A nanobody against an NBR1-Ig-like domain

The starting design was a nanobody that lay across the strands and loops of an NBR1-Ig-like domain-containing protein from Thermomonosporaceae. All structures and binding effects described here came from computational prediction, not from experiment.

Target: MRASNPPAAPPRHRGDAATFIADITLPDCTRVGTGKTVTKVWRLKNSGKVPWEGYSLRRIDVPQRADQCQTISDVPIDDTRPGKMVDIRTDITTPRKPGLCYVRFKMVDASGKVAFPGSRPVNFQIIVQ

Starting nanobody: QVQLVESVGGLVQPGDSLRLSCAASGPTFGLYDMAWFRQVPGKEREFVSHIDRAGDTDYADSVEGRFTISRDSAKRTVYLQMNTLAPEDTAAYYCAAIKSKLAPISDASEYESWGQGTLVTVSS

Predicted complex (target, then binder):
Amino acid sequence: MRASNPPAAPPRHRGDAATFIADITLPDCTRVGTGKTVTKVWRLKNSGKVPWEGYSLRRIDVPQRADQCQTISDVPIDDTRPGKMVDIRTDITTPRKPGLCYVRFKMVDASGKVAFPGSRPVNFQIIVQ
Amino acid sequence: QVQLVESVGGLVQPGDSLRLSCAASGPTFGLYDMAWFRQVPGKEREFVSHIDRAGDTDYADSVEGRFTISRDSAKRTVYLQMNTLAPEDTAAYYCAAIKSKLAPISDASEYESWGQGTLVTVSS
């Protein structure tokens, strides 16, 4: 038995899967003023077979540089059964200096381990001005 | 939309090196991660490498340590440095772009823009 090309790192839990549905707020390249606090909402779907319990989005762009948007480090994800969607929300505080905020998050399980190491992060990208 | 054009590939000997480039154009280039895939006729496209806009890289096990992906944002260009080439590296190489969040980086079906492909032949 031979696979033709091994996949990127598989999900940490067999059968786990996530699908990005939408940026509900703050689509990429939205312009936001300096020194503002705004709410980001992402919509995801549990497209696998593993219930999400105690999962979070963990910011990987750390330490938080002064010229980057500030967020909490771990954004909680409500418990989400297979097949269901979840809206994940967090506040973003923009810096005083104009520029681009591009901030990435990895989805982690209840033990704090990355759930989908072979997948692109969840992120936001806003223009601060 | 981003448009992608690969450099001309080549015919090389085992052990040789070759550098591919991929020129990107379009108003939304800055939103994309970039990747290289390759394809042998009759087989599915195979993930080779991925680089995100922050510069973090990922490689297929079969090329890790031999191939290096890099990017030059000013030139809107992505490179694949291929060292220690072997006959099994013979393939059409494709540059690809992806912006879907949370998508598996090795899943060719998630990539929305592709170059035309360029042939790399490593003689046996």

CDR3 made most of the contacts. Its backbone hydrogen-bonded to the target's G118–R120 loop, its K101 paired with target D23 and D28, and its L102 rested against target F20, L44 and V122. In CDR1, D33 formed a salt bridge with target R120, while D52 and D56 in CDR2 did the same with target R104. Each trial mutated the parent sequence, meaning the best nanobody so far, and only improvements were carried forward.

1. L31F/D56N was predicted to be a large loss. The phenylalanine in CDR1 pressed against target C29 and L100, but neutralizing binder D56 removed its salt bridge to target R104. The pose also shifted, bringing binder R53 near the similarly charged target R120. Either mutation could have been responsible.

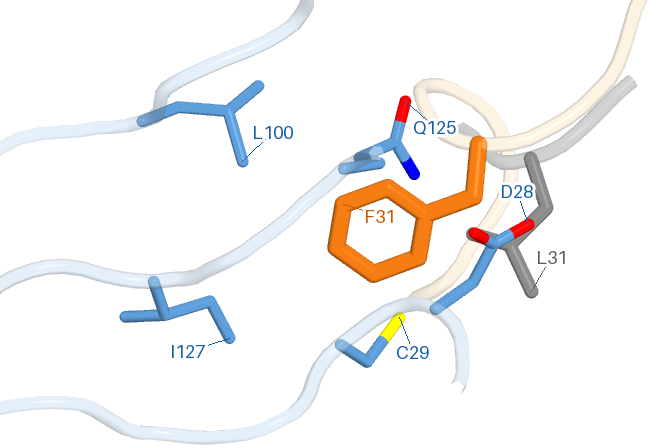
L31F beside target D28, C29 and L100, with the old side chain gray, the new one orange and target residues blue. In every panel, a dashed line is a polar contact in that particular model; the discussion ignores those that don't recur across predictions.

2. Against the parent sequence, S100N was predicted to give a better binder, and it was kept. Both residues at this CDR3 position made the same backbone hydrogen bond to target R120, so the contacts did not explain the gain.

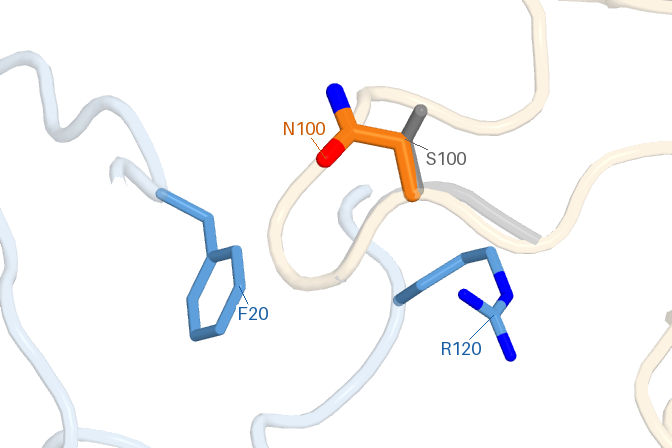
S100N with target F20 and R120.

3. With L31Y/D33T, modelled target engagement was greatly reduced. The tyrosine leaned on target D28 and C29, while the threonine replaced packing and a salt bridge with a hydrogen bond to target R120. Binder K101 also lost a hydrogen bond to target N123. The missing charge pair was a plausible cause, as was aromatic bulk at binder position 31.

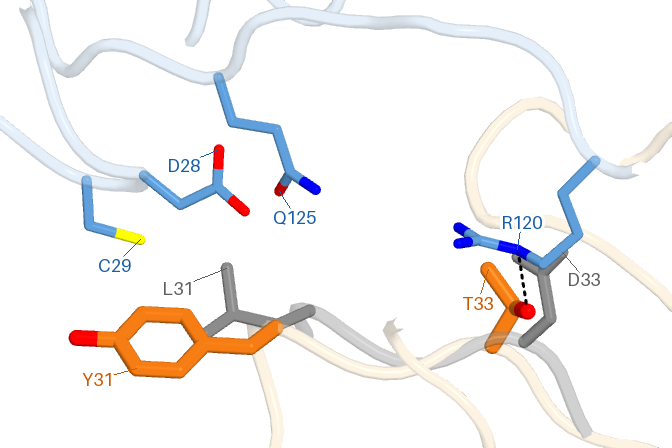
L31Y/D33T with target D28, C29 and R120.

4. The R53A variant was computed to bind about as well as the parent sequence, which stood. Alanine still touched target Y102 but gave up the arginine's packing and hydrogen bond with target Q125, suggesting that this reach from CDR2 added little.

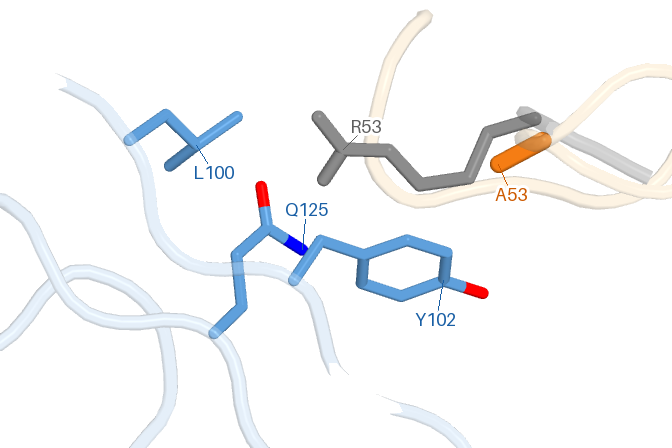
R53A with target Y102 and Q125.

5. In the model, K99E appeared to compromise binding. The backbone hydrogen bond to target R120 survived, and binder S106 gained one to target A8. However, the glutamate put a negative charge near target D28, and that repulsion probably dominated.

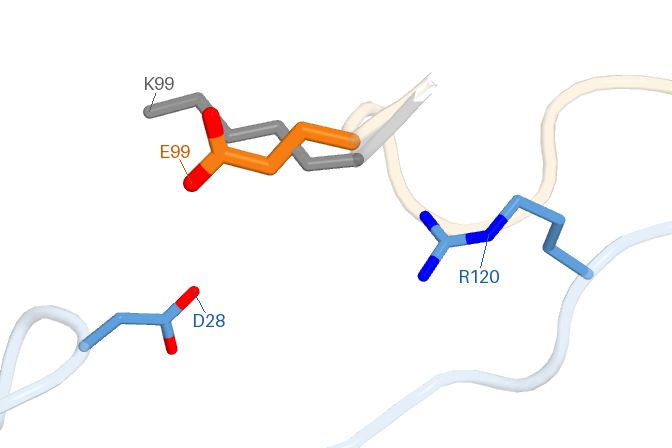
K99E with target D28 and R120.

6. G55R/P104R/I105R was expected to strengthen the complex, and all three mutations entered the parent sequence. Binder R105 kept the isoleucine's backbone bond to target G118, added hydrogen bonds to the backbone of target N5, P117 and G118, and lay along target P7 and G118–R120. Arginine's length and multiple donors suit exposed loop backbone, which may have outweighed the nearby positive charge of target K106. Binder R55 found no stable contact and binder R104 only grazed the loop, making R105 the likeliest contributor, though it was not tested alone.

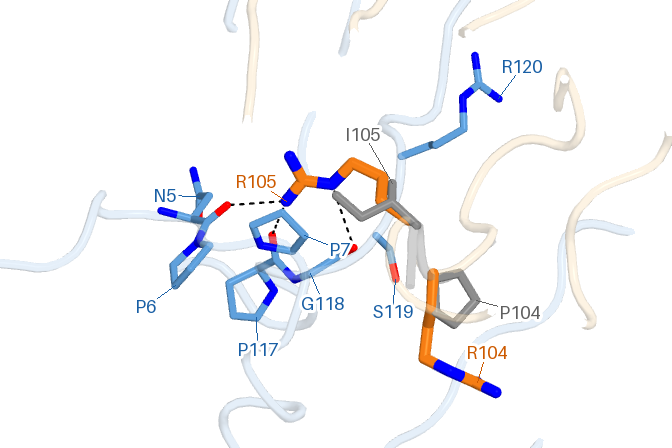
P104R/I105R with target N5–P7 and P117–R120.

7. For Y59W/K101G/R105L, the predicted verdict was a heavy loss. Glycine removed the lysine's salt bridges to target D23 and D28 and its packing against target F20 and N123, while leucine could not supply the arginine's side-chain hydrogen bonds. New contacts from binder W59 and D58 to target R2 apparently fell well short of compensating.

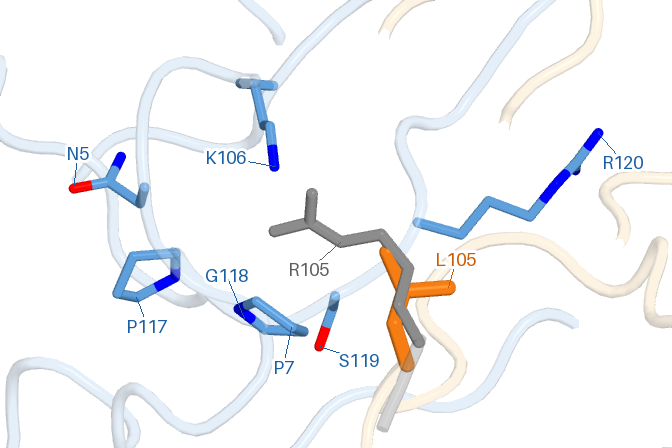
R105L with target N5, P7 and P117–R120.

8. Relative to the parent sequence, N100D/R105I was predicted to leave a poorer binder. The aspartate retained the backbone bond to target R120. Isoleucine still met target P7 and G118 but lost the arginine's wider network, which supported a role for binder R105 without excluding a cost from N100D.

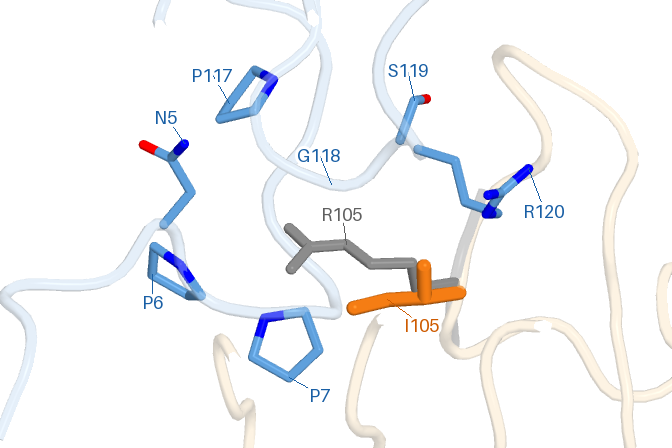
R105I with target N5–P7 and P117–R120.

9. S106T left computed target engagement much the same and was not adopted. Threonine sat against target P7 and A8 without the serine's hydrogen bond to the P7 backbone, and binder R105 eased off target S119. These small changes may have roughly cancelled.

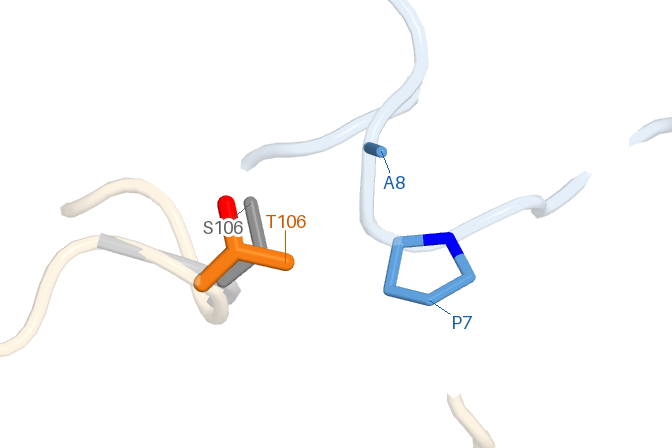
S106T with target P7 and A8.

10. The K99W/N100D variant was modelled as binding far worse. Both positions kept their backbone bonds to target R120, and the tryptophan even added contact with target F20 and a hydrogen bond to target D28. The contacts did not account for the loss, although making CDR3 more negative near the target's aspartates may have mattered.

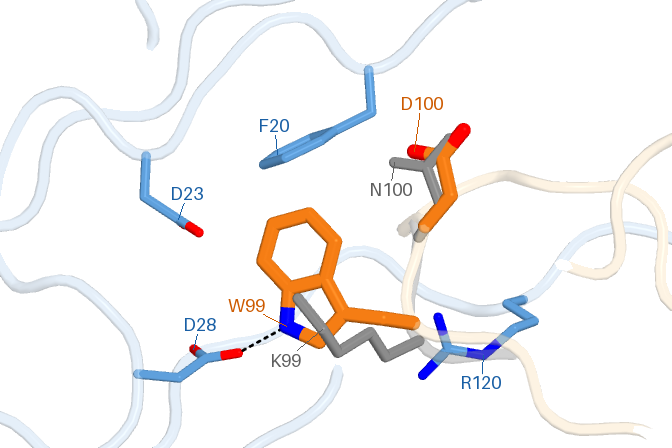
K99W/N100D with target F20, D23, D28 and R120.

11. R53S/D58P/I98M appeared to impair predicted binding. The new residues still touched target Y102, P7 and R120, respectively. The hydrogen bond to target Q125 went, but R53A had lost it without evident cost. Suspicion therefore fell more on the proline or methionine, and on the accompanying loss of binder N100's backbone bond to target R120.

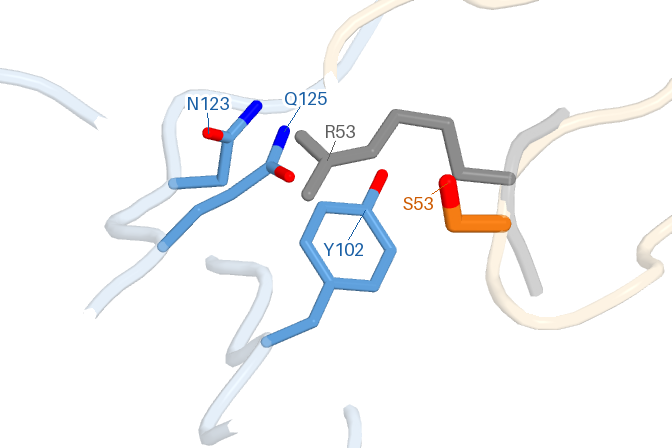
R53S with target Y102, N123 and Q125.

12. R53I/A108P was expected to make the complex stronger, and it became the parent sequence. Isoleucine let go of target Q125 and lay against target Y102, joined by binder A54. The proline, like the alanine before it, had no lasting target contact. A nonpolar fit to the tyrosine ring or a stiffer CDR3 could have helped, but the two were not separated.

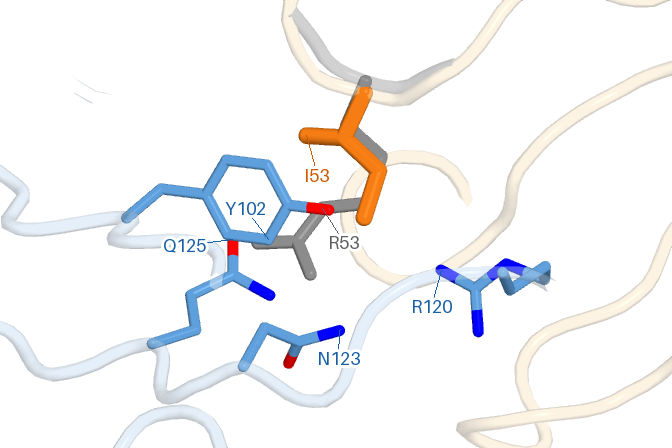
R53I with target Y102, N123 and Q125.

13. D58P/I98L/N100F came out as a large predicted loss. The proline stayed against target P7, but the leucine and phenylalanine only brushed target R120, where their predecessors had provided packing and a backbone hydrogen bond. A looser hold on that arginine seemed a reasonable explanation.

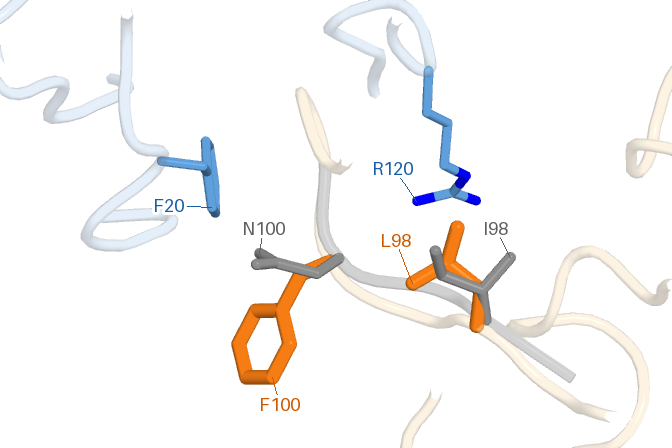
I98L/N100F with target F20 and R120.

14. Compared with the parent sequence, D52Y/A103K was predicted to be a much poorer binder. No reliable pose emerged, so its contacts were unknown. Binder D52 had paired with target R104, and binder A103 had bonded backbone to backbone with target R120. Removing the acid or placing a long, positive side chain beside that loop could each have been disruptive.

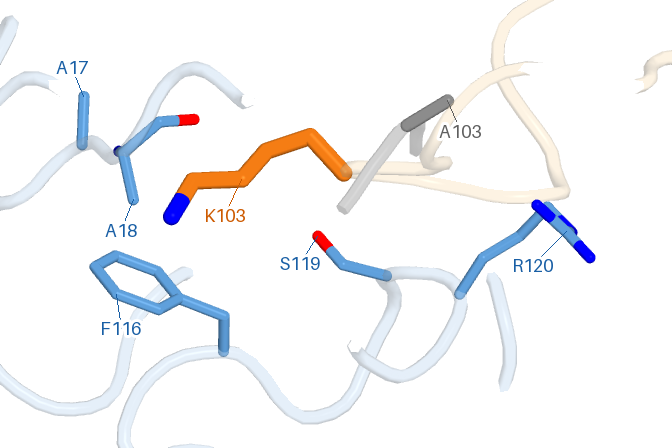
A103K, laid onto the parent sequence's pose, with target A18, F116, S119 and R120.

15. With I98V/N100D/L102F, modelled engagement was reduced. The shorter valine scarcely reached target R120, while the aspartate kept its backbone bond. Phenylalanine exchanged target F20 and L44 for M107 and F116 and lost the leucine's backbone bond to R120. It may have fitted that hydrophobic patch less well, though the other mutations could have contributed.

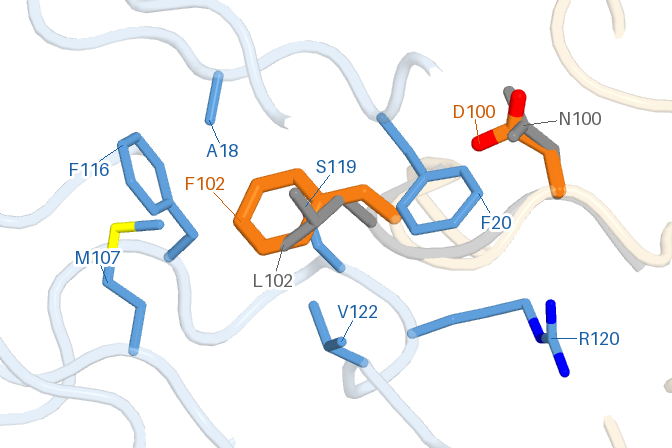
N100D/L102F with target F20, M107, F116 and R120.

16. The L31V variant was predicted to bind about the same and was not kept. Valine only skimmed target D28 and C29, where leucine had by then settled, so that packing seemed dispensable.

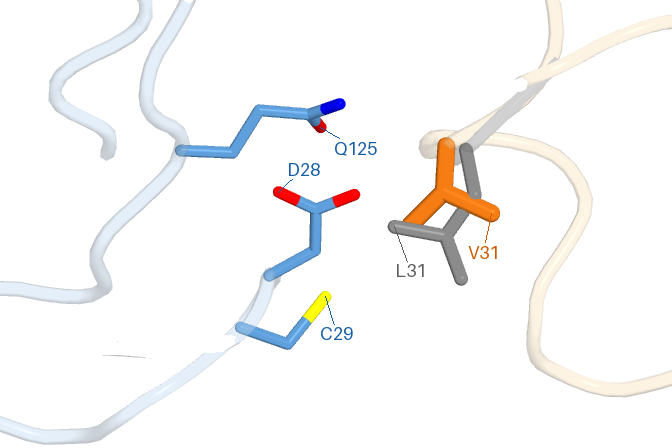
L31V with target D28, C29 and Q125.

17. G30Y appeared neutral in the model, leaving the parent sequence in place. Glycine had merely approached target Q125, whereas tyrosine reached target C29. The extra CDR1 contact brought no evident benefit.

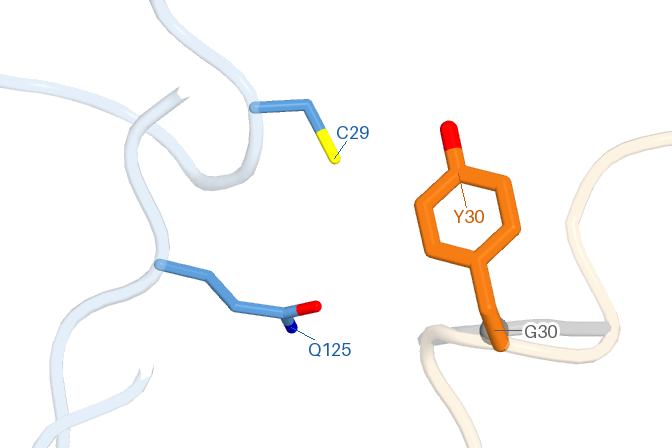
G30Y with target C29 and Q125.

The best design overall came from trial 12. It carried R53I/G55R/S100N/P104R/I105R/A108P and was predicted to bind far better than the start, with a confidently modelled interface.

Final nanobody: QVQLVESVGGLVQPGDSLRLSCAASGPTFGLYDMAWFRQVPGKEREFVSHIDIARDTDYADSVEGRFTISRDSAKRTVYLQMNTLAPEDTAAYYCAAIKNKLARRSDPSEYESWGQGTLVTVSS

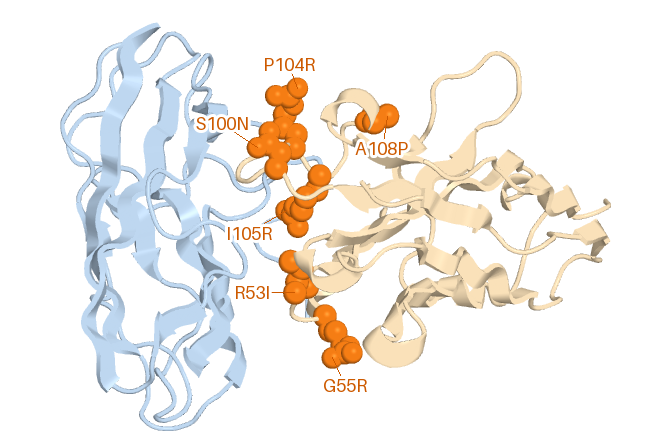
The final complex, with the target pale blue, the binder pale orange and side chains that differ from the start as orange spheres.

The predictions favored a binder whose CDR3 backbone followed the target's G118–R120 loop, with I98 against target R120 and asparagine at binder position 100. They favored lysine at 101 for target D23 and D28, leucine at 102 for the hydrophobic patch around target F20, and arginine at 105 to bond with the target's loop backbones. Binder aspartates at 33, 52 and 56 complemented target R120 and R104, while a nonpolar residue at 53 sufficed against target Y102.

The predictions argued against removing those charge pairs or putting an acid at binder position 99. More tentatively, since these changes came only in combinations, they disfavored aromatics at 31, proline at 58, aspartate at 100 and replacements for I98 or L102. Across the trials, preserving complementary charges and backbone hydrogen bonds seemed to matter more than adding bulky contacts.